# Editing a nanobody against the LOXL3 SRCR domain

The target is an SRCR domain of human lysyl oxidase homolog 3 (LOXL3).

Target sequence: VRLKGGAHPGEGRVEVLKASTWGTVCDRKWDLHAASVVCRELGFGSAREALSGARMGQGMGAIHLSEVRCSGQELSLWKCPHKNITAEDCSHSQDAGVRCN

Starting nanobody, numbered sequentially: QVQLQESGGGLVQPGGSLRLSCAASGRTLKDSNSSWFRQAPGKEREFVAVAGAHYDYTFYADSVQGRFTVSRDDAKNTVYLQMNSLKPEDTAVYYCAILVLTSDGDYLLYWGQGTQVTVSA

The predicted pose of the binder on its target:
Amino acid sequence: VRLKGGAHPGEGRVEVLKASTWGTVCDRKWDLHAASVVCRELGFGSAREALSGARMGQGMGAIHLSEVRCSGQELSLWKCPHKNITAEDCSHSQDAGVRCN
Amino acid sequence: QVQLQESGGGLVQPGGSLRLSCAASGRTLKDSNSSWFRQAPGKEREFVAVAGAHYDYTFYADSVQGRFTVSRDDAKNTVYLQMNSLKPEDTAVYYCAILVLTSDGDYLLYWGQGTQVTVSA
Repeated sequence: VRLKGGAHPGEGRVEVLKASTWGTVCDRKWDLHAASVVCRELGFGSAREALSGARMGQGMGAIHLSEVRCSGQELSLWKCPHKNITAEDCSHSQDAGVRCN
Repeated sequence: QVQLQESGGGLVQPGGSLRLSCAASGRTLKDSNSSWFRQAPGKEREFVAVAGAHYDYTFYADSVQGRFTVSRDDAKNTVYLQMNSLKPEDTAVYYCAILVLTSDGDYLLYWGQGTQVTVSA
């Protein structure tokens, strides 16, 4: 996982790696539990905010994940129940972001 | 170019203590988040603790809260993990990591090589 586009360390658009290609996460069902998983995966420990509507900027290319439903204790986003993006109407105007503590 | 070297692991009895060290070279730790993760046999790597770039921020996984303390010595460019009241469940390879900003503008963790901690009755 990586963060892009934030003004400070620990904030940005969430991107995940699939098949050697970085892609974004759709903000459908995006919540603080999922943000916690990202922030912990990056060594921040906790999340301050889950961001929707591409508030940290729109990505390009693939959207890899949608409807990510984390309990908040998962070790990575890929361990959370989710949908791979296929026929779902999701665009980069819906790219998920975080602010970590 | 950045190198992280963990040390201080070993075998310890339950209830014992160990202090892990992570010496950095190739960049200063002063303005970076420094964190500890661990990976137990058959499990995925999990977050343990973080010393934030601002010295007053620390955060601990629930499983180690109150038993582990993270600290930093900027003069030695080293981060520490003091582990007290160790339990068999703390057995794992412990990794230090720092948050780095890549030339592409991405924040990613850079990892050390790990040090083994074994807590055995």

All structures and outcomes here are computed predictions, untested by experiment.

## Phe59Leu

In the starting design, our first reference, the binder's CDR2 residue Phe59 rests on target Gly45 and Ser46. Which way does leucine move binding?

Prediction: Downward. The mutant has no reliable binding pose, perhaps because a flat ring covers these small loop residues better.

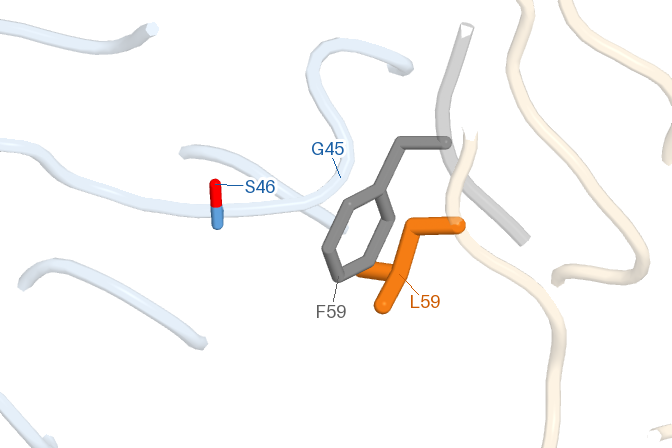
Phe59Leu beside target Gly45 and Ser46, with the old side chain gray, the new one orange and the target blue. Throughout, dashed lines are the polar contacts of just the one model drawn; a bond that most other predictions lack is treated as absent in the text.

## Leu108Tyr

Leu108, in CDR3, lies against target Arg2 and Trp22. Does tyrosine loosen the binder's hold?

Prediction: Yes, the hold is reduced. No convincing pose emerges, and the long, rigid ring may fit less well than leucine.

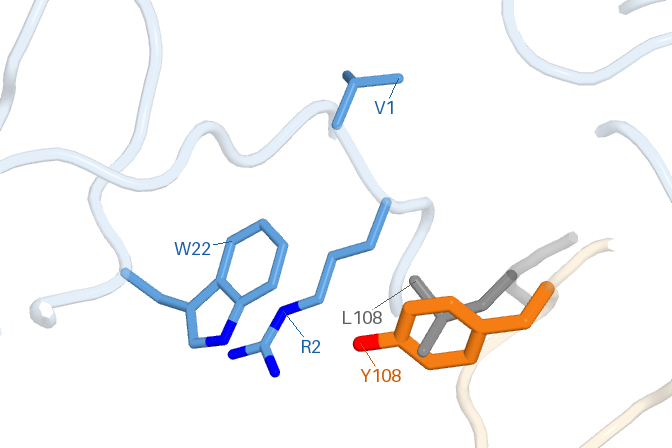
Leu108Tyr with target Val1, Arg2 and Trp22.

## Ser35Thr

Ser35, in CDR1, touches target Gly43. Is the threonine mutant at least as good as the reference?

Prediction: No, it falls short. Its placement is uncertain, although the hydroxyl remains, suggesting that this spot is particular about shape.

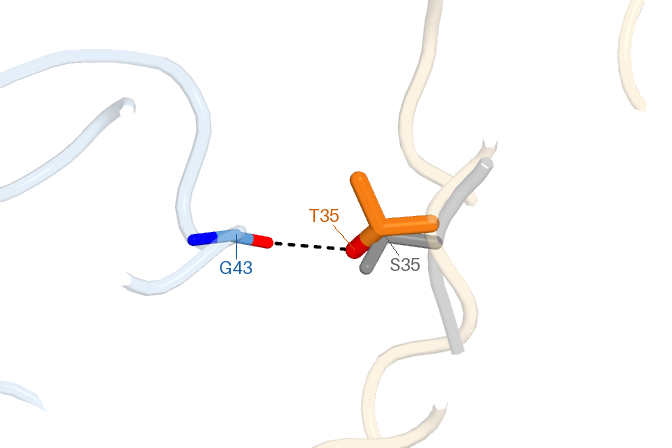
Ser35Thr beside target Gly43.

## Asn33Leu

Asn33, also in CDR1, leans on target Phe44. How does binding respond to leucine?

Prediction: It deteriorates. The complex is poorly defined. Leucine would seem a natural partner for phenylalanine, so the contacts don't explain this.

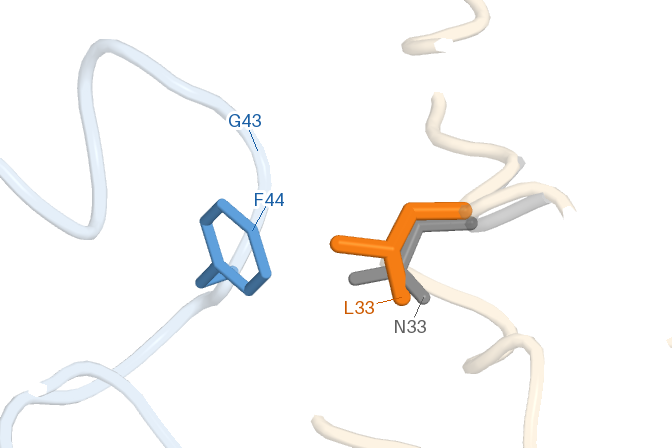
Asn33Leu overlaid on the reference pose, with target Gly43 and Phe44.

## Tyr107Leu

Tyr107, in CDR3, touches target Pro9 and forms a backbone-to-backbone hydrogen bond with target Leu3. Does leucine weaken the hold?

Prediction: No, the hold becomes firmer. Leu107 keeps both interactions and also nestles against Leu3, so this greasy patch may prefer a more hydrophobic partner. The mutant becomes the reference.

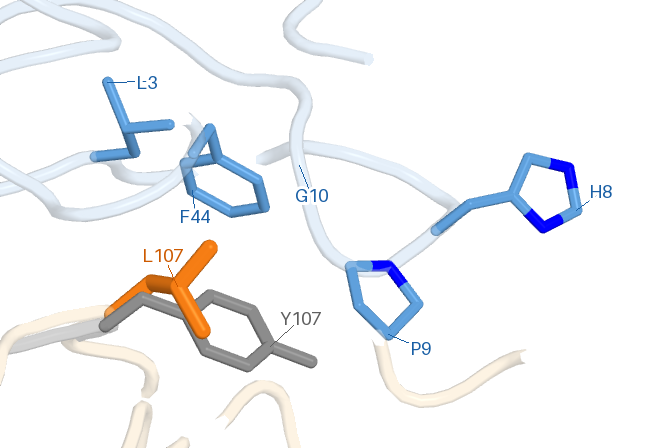
Tyr107Leu among target Leu3, Pro9 and Phe44.

## Asp106Gly

Asp106, in CDR3, lies against target Arg2 and Lys4 and forms salt bridges with both. Does glycine match the reference?

Prediction: Yes, and surpasses it. Gly106 only grazes target Arg2, Leu3 and Lys4, but binder Asp104 gains a salt bridge with Arg2, and binder Leu108 picks up the target Trp22 contact also seen at the start. Glycine's flexibility may let the loop settle while Asp104 takes over the charge pairing. The reference is now Tyr107Leu/Asp106Gly.

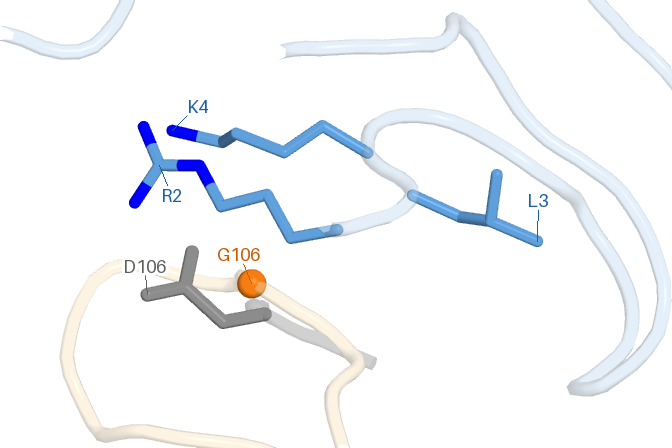
Asp106Gly with target Arg2, Leu3 and Lys4.

## Tyr57Leu

Tyr57, in CDR2, hydrogen-bonds to target Ser46 and the backbone of Phe44, and touches Asn101. Where does leucine take binding?

Prediction: Sharply downward. No dependable pose remains. A purely hydrophobic side chain may be a poor neighbor for these polar groups.

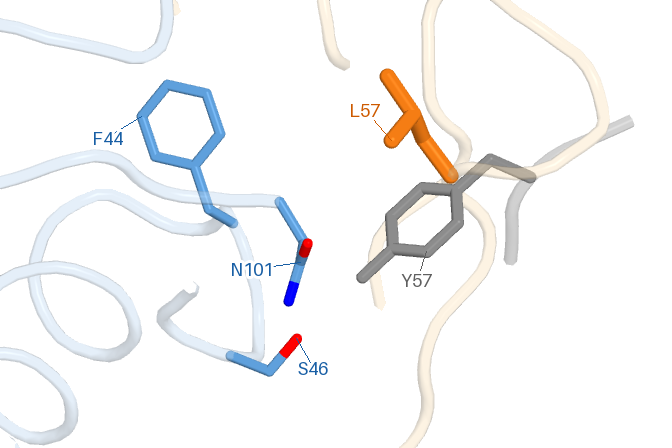
Tyr57Leu overlaid on the reference pose, with target Phe44, Ser46 and Asn101.

## Ser35Gly

Glycine removes the side chain with which Ser35 meets target Gly43. Does that reduce the hold?

Prediction: Yes, greatly. The binder has no clear placement. Serine may fill a small space or steady the nanobody's own strand.

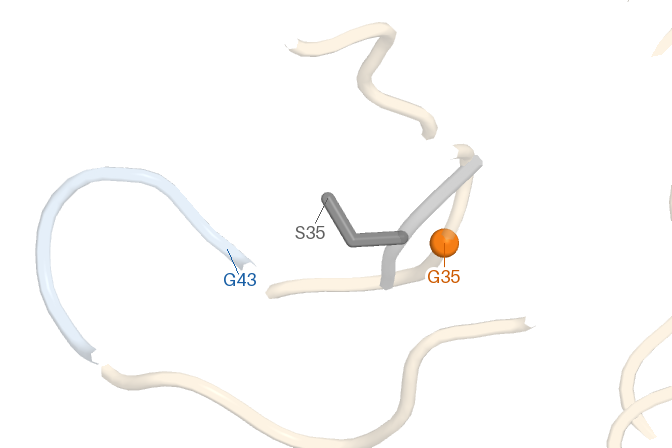
Ser35Gly overlaid on the reference pose, beside target Gly43.

## Tyr57Phe

Phenylalanine keeps Tyr57's ring but drops the hydroxyl available for bonding to target Phe44 and Ser46. Does this mutant measure up to the reference?

Prediction: No, it falls far short. The pose becomes unreliable, as with leucine, again suggesting that this position wants some polarity.

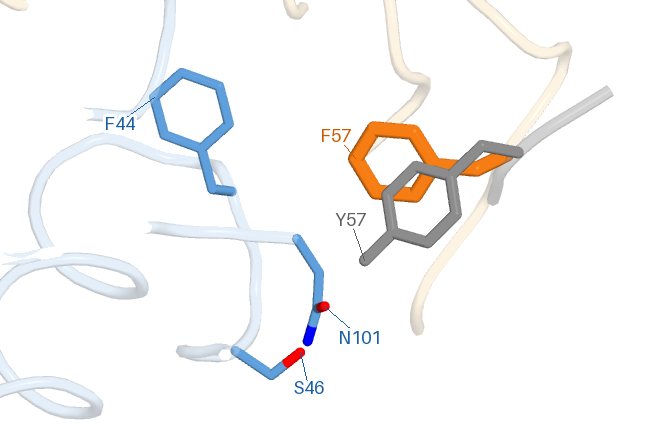
Tyr57Phe with target Phe44, Ser46 and Asn101.

## Leu109Thr

Leu109, in CDR3, sits against target Leu42 at the end of a helix. Which way does threonine shift binding?

Prediction: Steeply downward. No trustworthy complex forms. Shorter and more polar, threonine probably cannot reproduce the leucine-to-leucine fit.

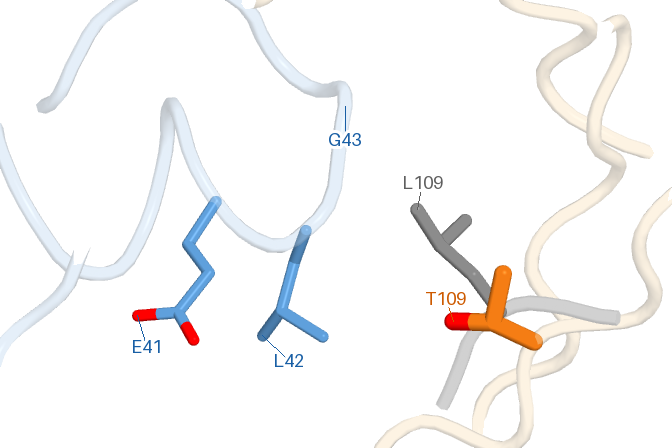
Leu109Thr overlaid on the reference pose, with target Glu41, Leu42 and Gly43.

## Leu109Phe

Phenylalanine offers target Leu42 a larger hydrophobic partner than Leu109. Does the hold suffer?

Prediction: Yes, severely. The pose is again uncertain. Together with threonine, this suggests that shape matters here as well as greasiness.

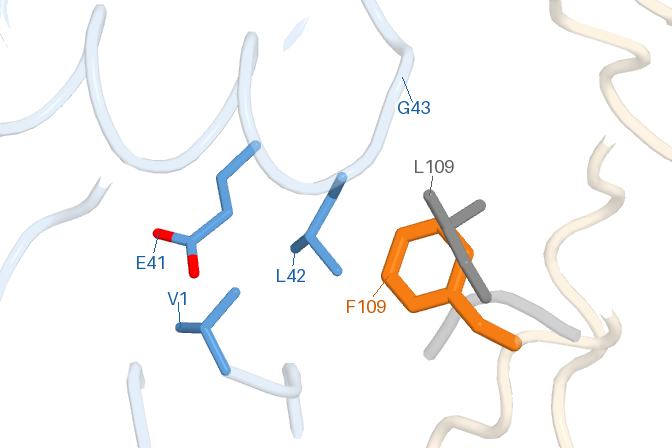
Leu109Phe overlaid on the reference pose, with target Val1, Glu41 and Leu42.

## Leu107Ile

Leu107 contacts target Leu3 and Pro9 and keeps the backbone bond to Leu3. Is its isomer, isoleucine, at least as good?

Prediction: No, it falls well below the reference. No convincing pose is found. Isoleucine branches right beside the backbone, which may disturb the pairing with Leu3.

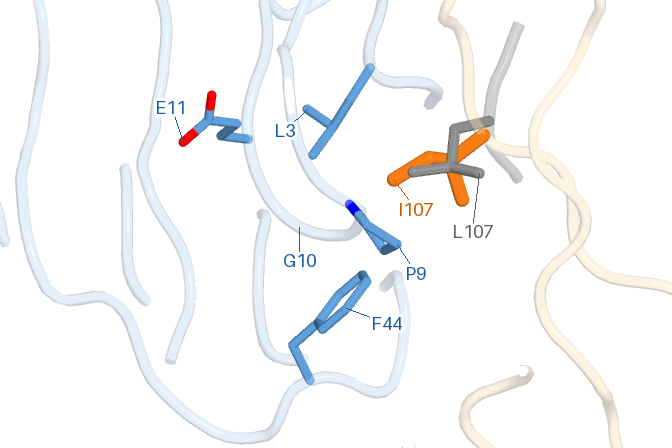
Leu107Ile among target Leu3, Pro9 and Phe44.

## Leu108Trp

Leu108 spans target Arg2 and Trp22. What does tryptophan do to binding?

Prediction: Binding deteriorates. Trp108 still meets Trp22 but loses Arg2. As with tyrosine, a bulky ring seems ill suited to fitting against both.

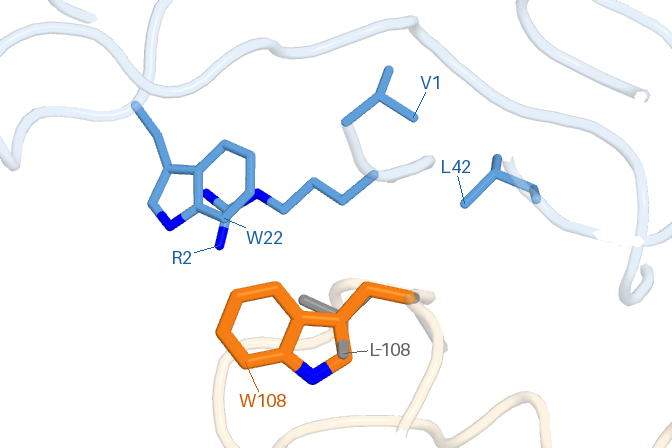
Leu108Trp with target Arg2, Trp22 and Leu42.

## Ser35Gln

Glutamine puts a longer polar side chain where Ser35 touches target Gly43. Does it loosen the hold?

Prediction: Yes, by a lot. The mutant finds no settled pose, probably for lack of room so close to the target's backbone.

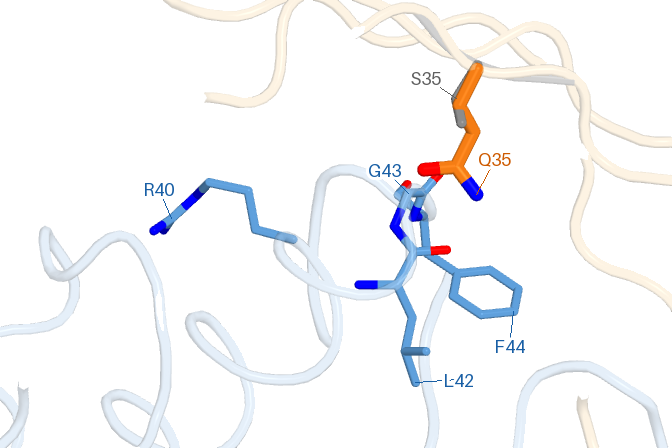
Ser35Gln overlaid on the reference pose, with target Arg40, Leu42, Gly43 and Phe44.

## Ser35Tyr

Tyrosine carries a hydroxyl, like Ser35 opposite target Gly43, but on a large ring. Does it clear the bar set by the reference?

Prediction: No, it misses by a wide margin. Its placement is unreliable. With smaller and larger replacements both faring worse, the site appears closely matched to serine.

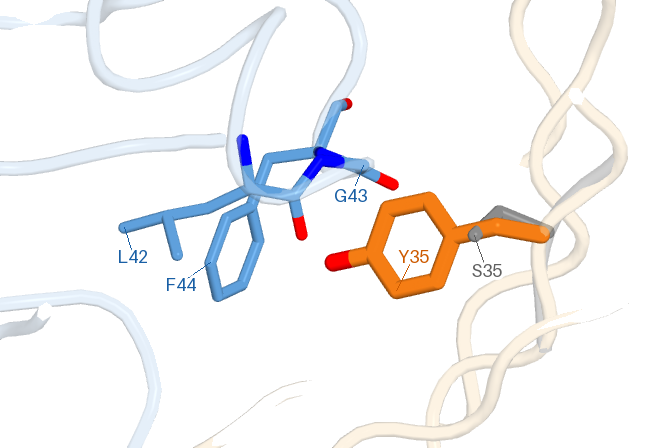
Ser35Tyr overlaid on the reference pose, with target Leu42, Gly43 and Phe44.

## Leu107Trp

Leu107 lies on target Leu3 and Pro9, its backbone bonded to Leu3. In which direction does tryptophan move binding?

Prediction: Upward. Trp107 keeps the backbone bond and the Pro9 contact, though it no longer rests against Leu3, and binder Leu99 now reaches Pro9 too. A broad, largely nonpolar ring with no branch beside the backbone may help enclose the proline. The reference becomes Asp106Gly/Tyr107Trp, relative to the start.

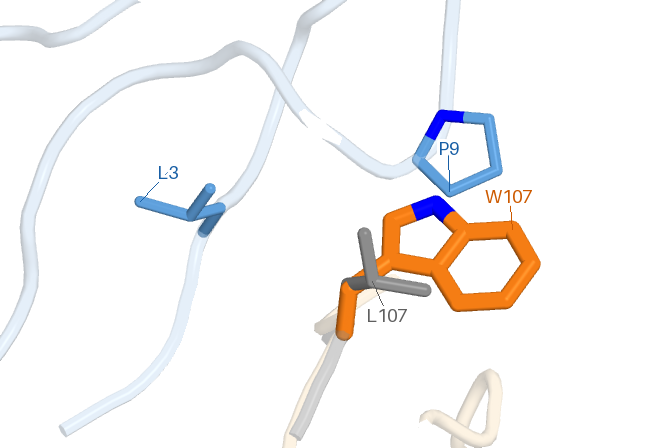
Leu107Trp with target Leu3 and Pro9.

## Leu108Gly

Glycine strips away the side chain that Leu108 lays on target Arg2 and Trp22. Is the hold reduced?

Prediction: Yes, it weakens. Gly108 merely brushes target Val1 and Leu42. Binder framework residue Phe37 gains a contact with target Glu41, apparently too little to replace the lost packing.

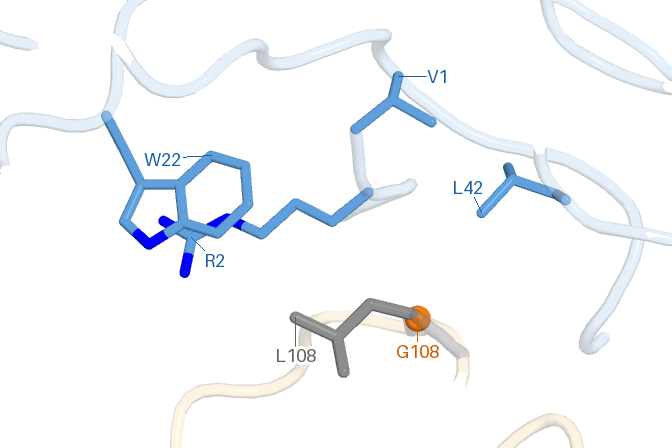
Leu108Gly with target Val1, Arg2, Trp22 and Leu42.

## Tyr57Arg

Tyr57 bonds to target Phe44 and Ser46 and touches Asn101. Is arginine at least as good?

Prediction: Yes, it roughly matches the reference, which stays in place. Arg57 makes no lasting target contact, and binder Asn33 and Ser35 lose touch with target Phe44 and Gly43. The contacts don't explain the tie, but tyrosine's hydrogen bonds seem dispensable here. Arginine may be comfortable in water in a way that leucine and phenylalanine are not.

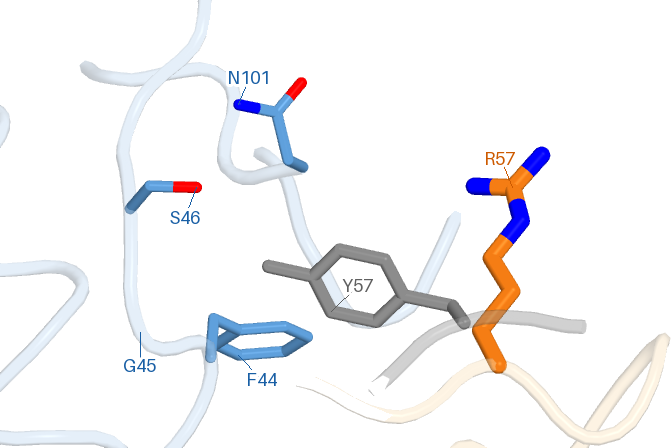
Tyr57Arg with target Phe44, Gly45, Ser46 and Asn101.

## Gly52Phe

Gly52, in CDR2, has no consistent contact with the target. How does binding change with phenylalanine?

Prediction: It deteriorates sharply. Phe52 reaches target Phe44 and Asn101, but binder Tyr57 loses its hydrogen bond to Phe44, and binder Asn33 and Ser35 lose their contacts with target Phe44 and Gly43. The ring probably wedges its neighbors away, and the loop may also need glycine's flexibility.

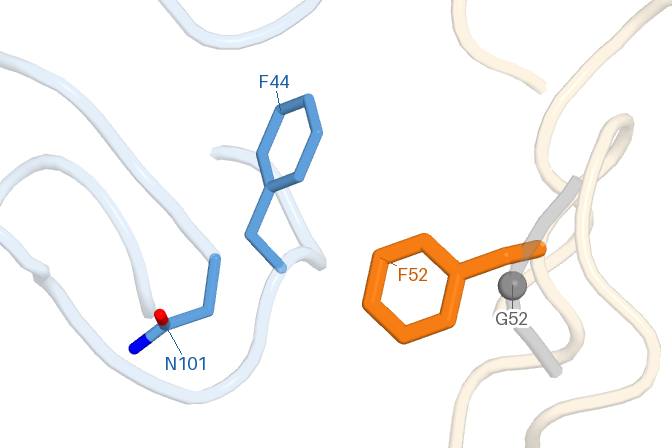
Gly52Phe with target Phe44 and Asn101.

## The final design and what the target wants

The best design is Asp106Gly/Tyr107Trp. It is predicted to bind far better than the start, with a confidently modelled interface.

Final sequence: QVQLQESGGGLVQPGGSLRLSCAASGRTLKDSNSSWFRQAPGKEREFVAVAGAHYDYTFYADSVQGRFTVSRDDAKNTVYLQMNSLKPEDTAVYYCAILVLTSDGGWLLYWGQGTQVTVSA

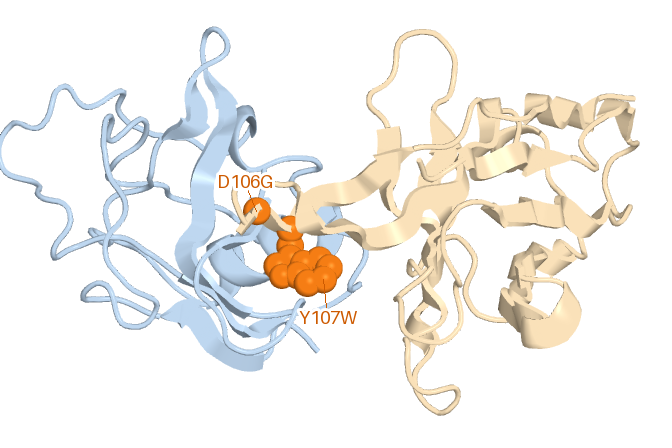
The final complex, target pale blue and binder pale orange, with the side chains changed by Asp106Gly/Tyr107Trp as orange spheres.

In CDR3, the predictions favor a backbone hydrogen bond from position 107 to target Leu3 and a hydrophobic side chain over target Pro9. Tryptophan does best, then leucine, while isoleucine is one to avoid. Glycine beats aspartate at 106, leaving binder Asp104 to pair with target Arg2. Leucine is preferred at 108, against target Arg2 and Trp22, and at 109, against target Leu42, over both smaller and aromatic replacements.

Along the target's Gly43 to Ser46 loop, the predictions favor keeping binder Asn33, Ser35 and Phe59 and avoiding bulk at Gly52. Position 57 accepts tyrosine or arginine, both with polar tips, but fares badly with leucine or phenylalanine.

The binder's framework also contributes: Phe37 and Phe47 cover target Gly43, and Glu44 forms a salt bridge with target Lys79. These positions were never edited, so their preferences remain unknown.